The target is a RusA family crossover junction endodeoxyribonuclease from Arcobacteraceae, possibly one domain of it. Its site is a helical face with adjoining loops, mixing hydrophobic side chains with polar and charged ones.

Target sequence: MKNLLILKTIPILLNKLYQPIIRNGRPSIIKNKKAKEFIQLVQMEAIRQKIKKIDGEVSFKCDVLIKDRKNYDIDSVIKLLFDSLNGIAYKDDKFIVELIVRKHTNAEFDGLNILIEEVDNEQNLH

Starting 77-residue minibinder: SELERLFLEFFPEGKYGEMKEIALELFEGAYERFPGLSPQEILSIQDDAYKETPFTEENPLKFFNIFLSALREKANQ

Computed backbone of the complex, before any changes:
């Protein structure tokens, strides 16, 4: 089973998640609000794009498309994607047995191409 | 499709305006996600969410969160 999720237009949310903020040592509050909005957007798109829950182990592949040489915090984006898709594409992110993330600068647009595949158990030797 | 016919029959023309296609896709996705709910139950929940807040291009997430929350609640009954 393959789940393809394409997020074409979220540059403000992704960019704001990365930007360092120096104000009274409270950067986590701003990140939490933007993180919640990002999670909600991913969940809406996952339902709209008919992402199905895979009950077994999965491969998680993500292409991060960046239009202008902006620096996104890829680690934070991937963690938020995992949280967003818990109970939607898989039960828990601990079932992800392969993770491949590629960053593409100078893309035509800011976006995320996410491919979630059931891991093939055809290793049975018959 | 049957789901598209049910959606169009339930909602008046023009209700969602430019958001109509996305609203239909959310209905279809909700039907797949919540197989224990009838299409009529999902449409009623979707209508209730719209009455609380319109589904707009500028801020679709408030509508979506109300819709998803109500779907989850109904599915747990």
């Amino acid at each position: 089973m393959k789940n393809l999720l394409i997020l074409k237009t979220i540059p403000i949310l992704l960019n704001k998640l990365y930007q360092p903020i120096i104000r009274n040592g409270r950067p986590s509050i701003i990140k939490n609000k933007k993180a919640k909005e990002f999670i909600q957007l991913v969940q809406m798109e996952a339902i709209r794009q008919k992402i199905k829950k895979i009950d077994g182990e999965v491969s998680f592949k993500c292409d991060v498309l960046i239009k202008d040489r902006k620096n996104y915090d890829i680690d934070s984006v991937i963690k938020l994607l995992f949280d967003s898709l818990n109970g939607i594409a898989y039960k828990d992110d601990k079932f992800i047995v392969e993770l491949i993330v590629r960053k593409h600068t100078n893309a035509e647009f800011d976006g995320l191409n996410i491919l979630i595949e059931e891991v093939d158990n055809e290793q049975n030797l018959h | 499709s049957e789901l598209e016919r049910l959606f169009l029959e339930f909602f008046p023309e023009g209700k969602y305006g430019e958001m109509k296609e996305i609203a239909l896709e959310l209905f279809e996705g909700a039907y797949e996600r919540f197989p224990g709910l009838s299409p009529q139950e999902i449409l009623s929940i979707q209508d209730d969410a719209y009455k609380e807040t319109p589904f707009t291009e500028e801020n679709p997430l408030k509508f979506f969160n109300i819709f998803l929350s109500a779907l989850r609640e109904k599915a747990n009954q």

All structures and binding effects here are computed, not measured. Each round edits the template, meaning the best binder so far.

## Round 1

Could E28R, E32Q and L68V tighten the binder's predicted hold?

Result: No, the predicted hold is far looser. In the template, helix 2 meets target Lys50 through a salt bridge from Glu28 and contact from Glu32. The edits replace both negative charges, one with a positive charge that may repel the lysine, and shorten Leu68 on helix 4. The variant cannot be placed reliably, so the template stays.

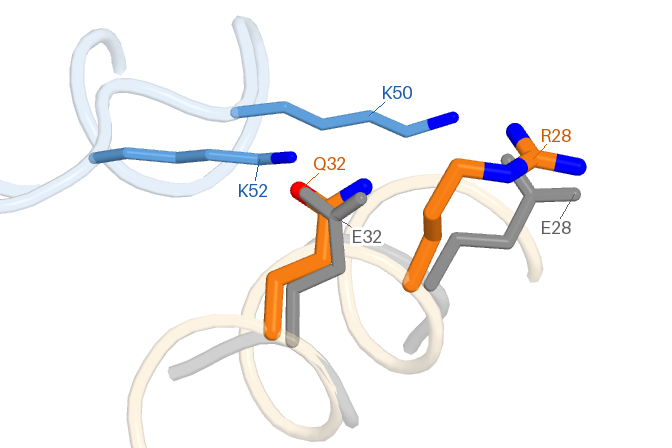
E28R and E32Q overlaid on the template's pose near target Lys50 and Lys52, with old side chains gray, new ones orange and target residues blue. In every panel, a dashed line is a polar contact in that particular model; some don't hold up in repeat predictions, and the text doesn't count them.

## Round 2

With E25M, L26V and N65Q, is predicted binding stronger or weaker?

Result: Much weaker, with an uncertain pose. The template's Glu25 forms a salt bridge with target Arg48, Leu26 rests against that arginine, and Asn65 hydrogen-bonds to target Gln40. Methionine cannot supply the charge, valine is shorter and glutamine shifts the amide outward, so any of them could contribute.

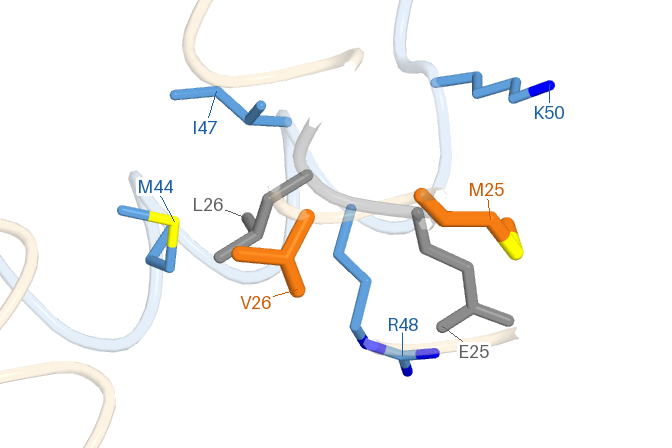
E25M and L26V near target Met44, Ile47, Arg48 and Lys50.

## Round 3

For predicted binding, is I22L with F64V an upgrade or a downgrade?

Result: A large downgrade. Binder Ile22 only grazes target Arg48, whereas Phe64 on helix 4 lies across target Gln43, Met44 and Ile47. Losing that broad ring seems the likelier cause, though no dependable pose confirms it.

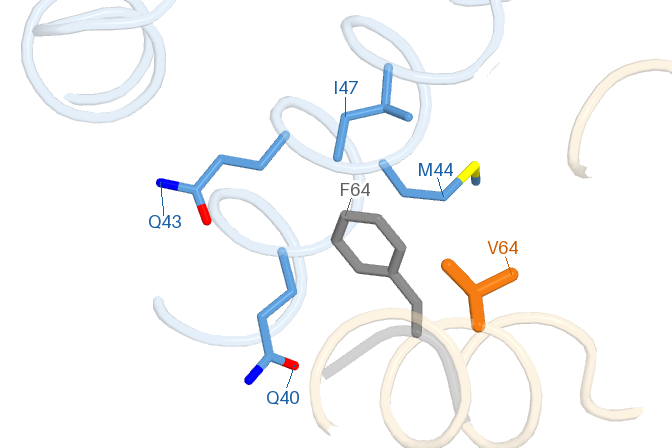
F64V near target Gln40, Gln43, Met44 and Ile47.

## Round 4

Is the L61P, F64G variant predicted to bind better than, worse than or the same as the template?

Result: Far worse, and its placement is unclear. Binder Leu61 covers target Gln40, Leu41 and Met44, beside Phe64. Proline and glycine remove much of this hydrophobic surface, and both tend to destabilize helices.

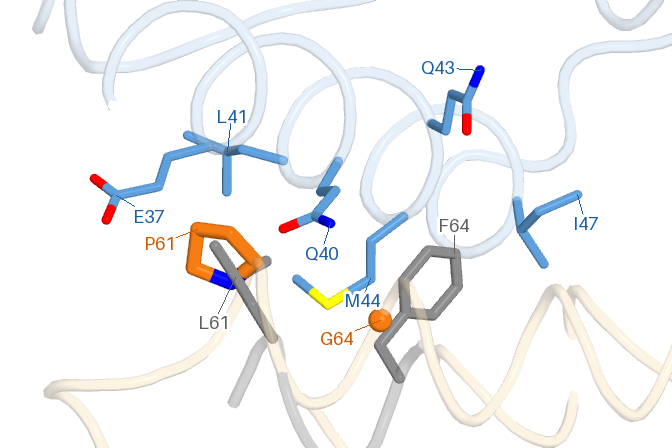
L61P and F64G near target Gln40, Leu41, Met44 and Ile47.

## Round 5

Are L61E, F64E and N65E likely to harm binding?

Result: Yes, severe harm is predicted, with no trustworthy pose. The edits put clustered negative charges where helix 4 meets target Leu41, Met44 and Ile47. Burying carboxylates against such nonpolar side chains is probably costly.

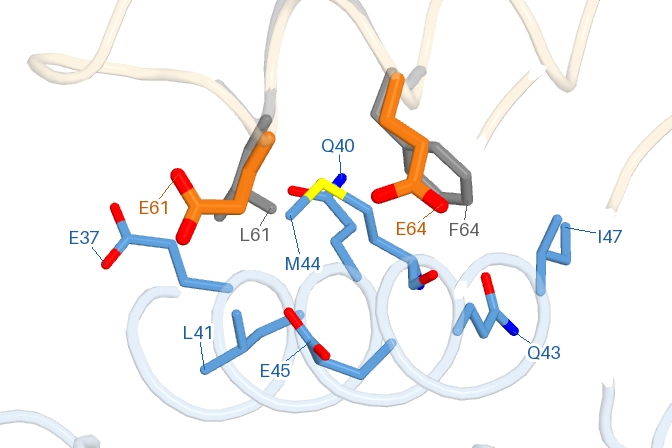
F64E and L61E overlaid on the template's pose near target Leu41, Met44, Glu45 and Ile47.

## Round 6

Could E32Q and L68F give a tighter modelled hold?

Result: No, a far looser one, and the fit is unresolved. Glutamine neutralizes the binder's Glu32 beside target Lys50. Phenylalanine adds bulk where Leu68 just brushes target Gln43 and Ile47. Lost attraction and crowding are both plausible.

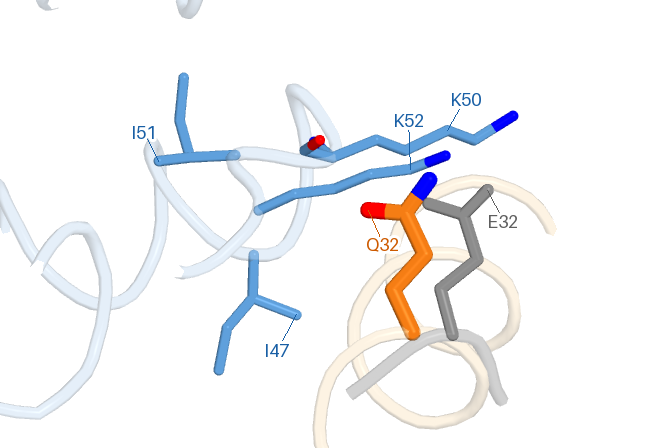
E32Q overlaid on the template's pose near target Lys50, Ile51 and Lys52.

## Round 7

Stronger or weaker: which describes predicted binding with G29R and F64L?

Result: Weaker by a wide margin, without a settled pose. Binder Gly29 sits close to target Ile47 and Lys50, where arginine may be too large and unfavorably charged. Leucine keeps position 64 hydrophobic but gives up the flat ring.

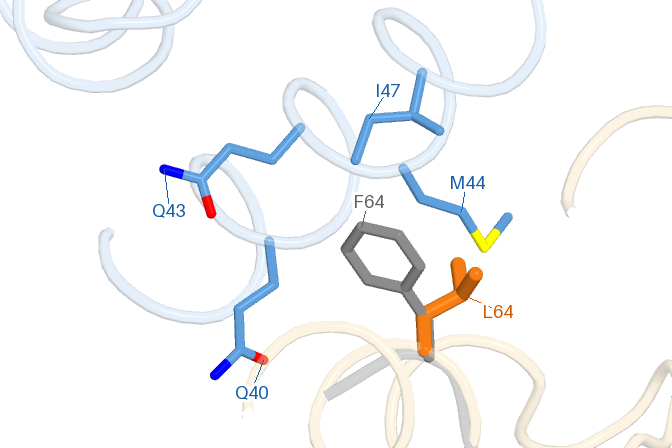
F64L overlaid on the template's pose near target Gln43, Met44 and Ile47.

## Round 8

Do A30G, F64Y and L68V upgrade or downgrade predicted binding?

Result: They downgrade it sharply, leaving the placement in doubt. Binder Ala30 and Leu68 both skim target Ile47, and both shrink. Tyrosine keeps the ring at 64 but adds a hydroxyl that may suit this patch poorly. Their effects cannot be separated.

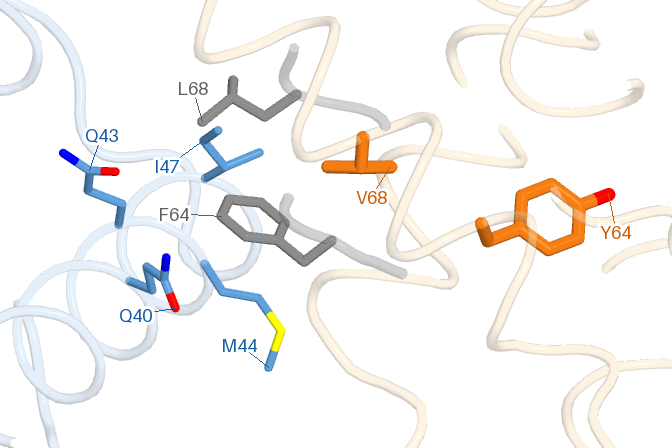
F64Y and L68V overlaid on the template's pose near target Gln43, Met44 and Ile47.

## Round 9

With E9K and T53S, is expected binding better, worse or the same?

Result: Better. Neither binder position, 9 in helix 1 or 53 in a loop, holds a lasting contact with the target before or after. Elsewhere, binder Leu26 and Phe55 gain contact with target Met44, suggesting an indirect adjustment. Both edits enter the template.

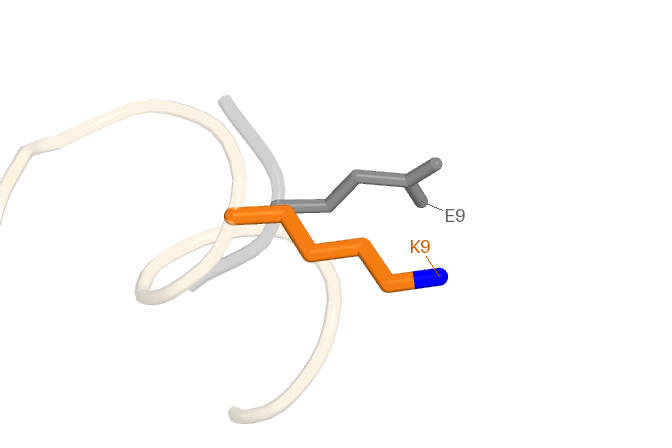
E9K, with no target residue close enough to draw.

## Round 10

Are E25F and R33N likely to hurt binding?

Result: Yes, badly, by prediction, and the pose is unreliable. The template's Arg33 on helix 2 lies against target Ile47 and Ile88 and hydrogen-bonds to the backbone of target Ile51 and Ile88. Asparagine may not reach that far, while phenylalanine at 25 cannot form the salt bridge to target Arg48.

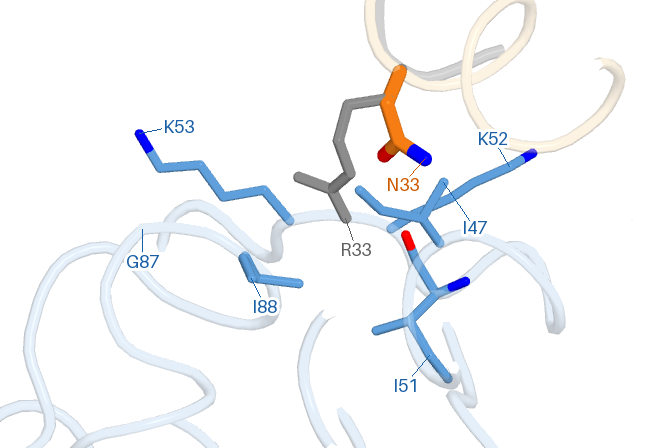
R33N overlaid on the template's pose near target Ile47, Ile51 and Ile88.

## Round 11

Could P60K and S69N tighten the predicted hold?

Result: Yes, the predicted hold is tighter. On helix 4, Pro60 hardly reaches target Met44, but Lys60 rests against it, plausibly using its long hydrocarbon stem. Position 69 makes no persistent target contact either way. Binder Phe55 and Leu61 lose Met44, and Arg33 loses its bond to target Ile51, so contacts only partly explain the gain. Both edits carry forward.

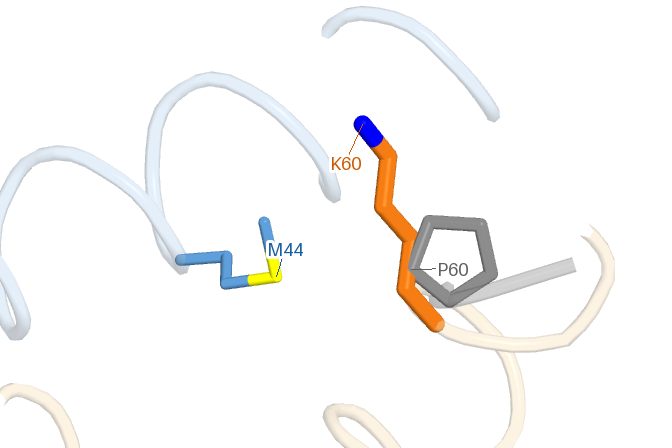
P60K beside target Met44.

## Round 12

Is binding predicted to be stronger or weaker with E25Q and A30V?

Result: Much weaker, with no clear placement. Glutamine keeps the shape of binder Glu25 but lacks the charge that pairs with target Arg48. Valine at 30 may also crowd target Ile47, so charge alone cannot be blamed.

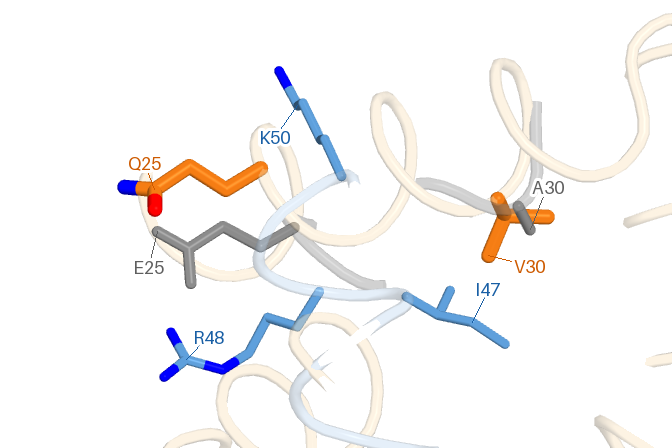
E25Q and A30V overlaid on the template's pose near target Ile47, Arg48 and Lys50.

## Round 13

Are F10A, R33H and P39A a predicted upgrade or downgrade?

Result: An upgrade. The template's Arg33 touches target Ile88 and hydrogen-bonds to the backbone of target Gly87 and Ile88. His33 fits against both Ile47 and Ile88 and bonds to the Ile51 backbone instead. A compact polar ring may suit this mix of nonpolar side chains and exposed backbone.

Binder Glu32 also gains a salt bridge to target Lys50, Leu61 regains target Met44, and Leu68 settles against target Gln43. Binder positions 10 and 39, in helices 1 and 3, lie off the interface but may contribute indirectly. All three edits join the template.

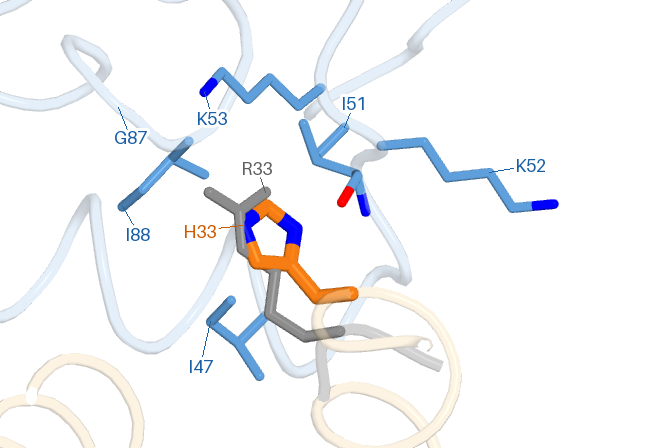
R33H near target Ile47, Ile51, Gly87 and Ile88.

## Round 14

Do I22W, E32Y and R72M make predicted binding better, worse or the same?

Result: Far worse, with the pose undetermined. Tyrosine cannot keep binder Glu32's salt bridge to target Lys50. Tryptophan adds bulk near target Arg48, and methionine removes the charge of binder Arg72, which grazes the target's Asn86 to Ile88 loop. Any of these could matter.

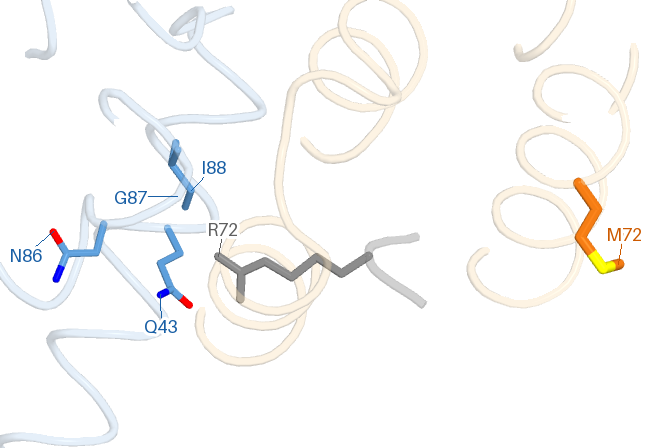
R72M overlaid on the template's pose near target Gln43, Asn86, Gly87 and Ile88.

## Round 15

Are E25L, E32K and L68F likely to be harmful?

Result: Yes, a large loss is predicted, and no convincing pose emerges. The binder gives up the glutamates paired with target Arg48 and Lys50, and its new Lys32 may repel Lys50. Phenylalanine could also crowd target Gln43.

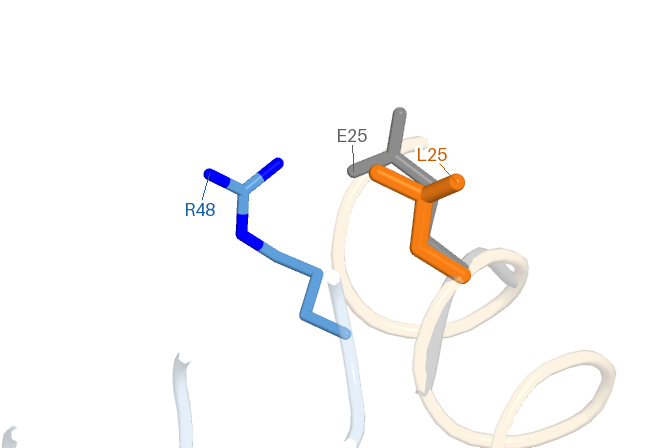
E25L overlaid on the template's pose near target Arg48.

## Round 16

Could L26F and R72N give a tighter computed hold?

Result: No, a much looser one, with uncertain placement. Binder Leu26 fits against target Met44 and Arg48, where a rigid ring may be too large. Asparagine at 72 probably falls short of the target loop that arginine brushes.

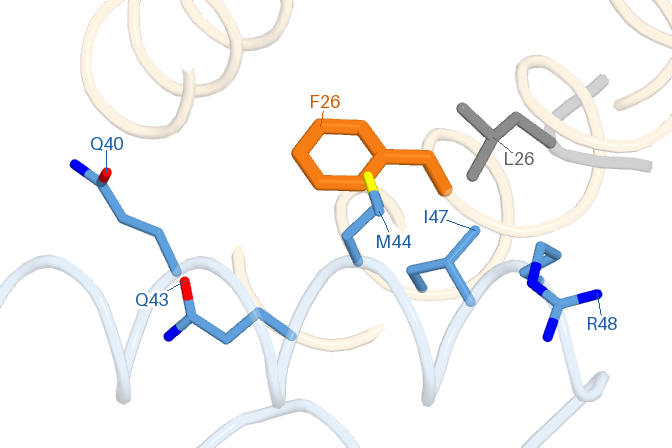
L26F overlaid on the template's pose near target Met44, Ile47 and Arg48.

## Round 17

With L61V and L68M, is modelled binding stronger or weaker?

Result: Much weaker. Binder Leu61 spans target Glu37, Gln40, Leu41 and Met44, but Val61 reaches only Gln40. Position 68 trades target Gln43 for Ile47. The Glu32 salt bridge to target Lys50 and the His33 bond to target Ile51 also disappear, suggesting that changes on helix 4 unsettle helix 2's grip.

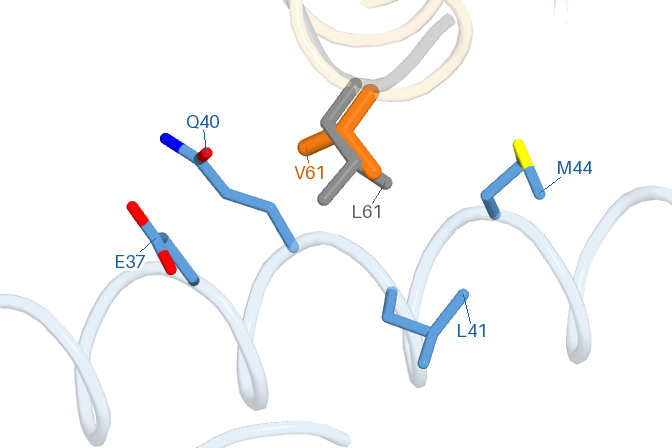
L61V near target Glu37, Gln40, Leu41 and Met44.

## What the target wants

The best design comes from round 13 and carries E9K, F10A, R33H, P39A, T53S, P60K and S69N. It is predicted to bind far better than the start, with a confidently modelled interface.

Final sequence: SELERLFLKAFPEGKYGEMKEIALELFEGAYEHFPGLSAQEILSIQDDAYKESPFTEENKLKFFNIFLNALREKANQ

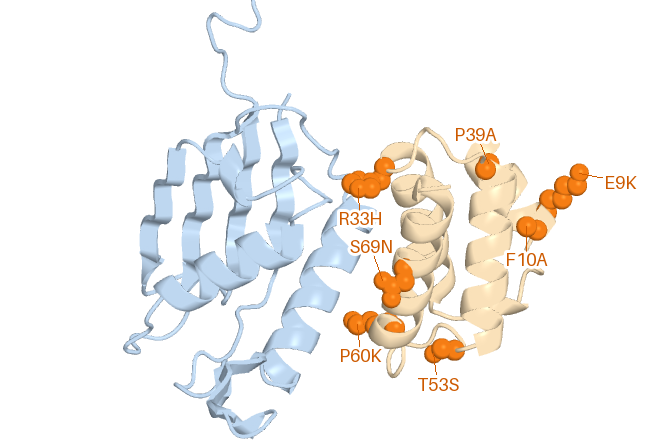
The final complex, with the target pale blue, the binder pale orange and side chains that differ from the start as orange spheres.

Because edits come in groups, individual preferences are inferences. On the binder's helix 4, the predictions favor Leu61 and Phe64 covering the target's hydrophobic patch of Leu41, Met44 and Ile47, flanked by a long side chain at 60 and leucine at 68. On helix 2, they favor Leu26 against target Met44 and Arg48, and glutamates at 25 and 32 paired with target Arg48 and Lys50. At 33, they favor a side chain such as histidine that can both touch the target's isoleucines and hydrogen-bond to its loop backbone.

The predictions argue against removing those negative charges, adding bulk at binder positions 26, 29, 30 or 68, and putting smaller, charged or helix-breaking residues at 61 and 64.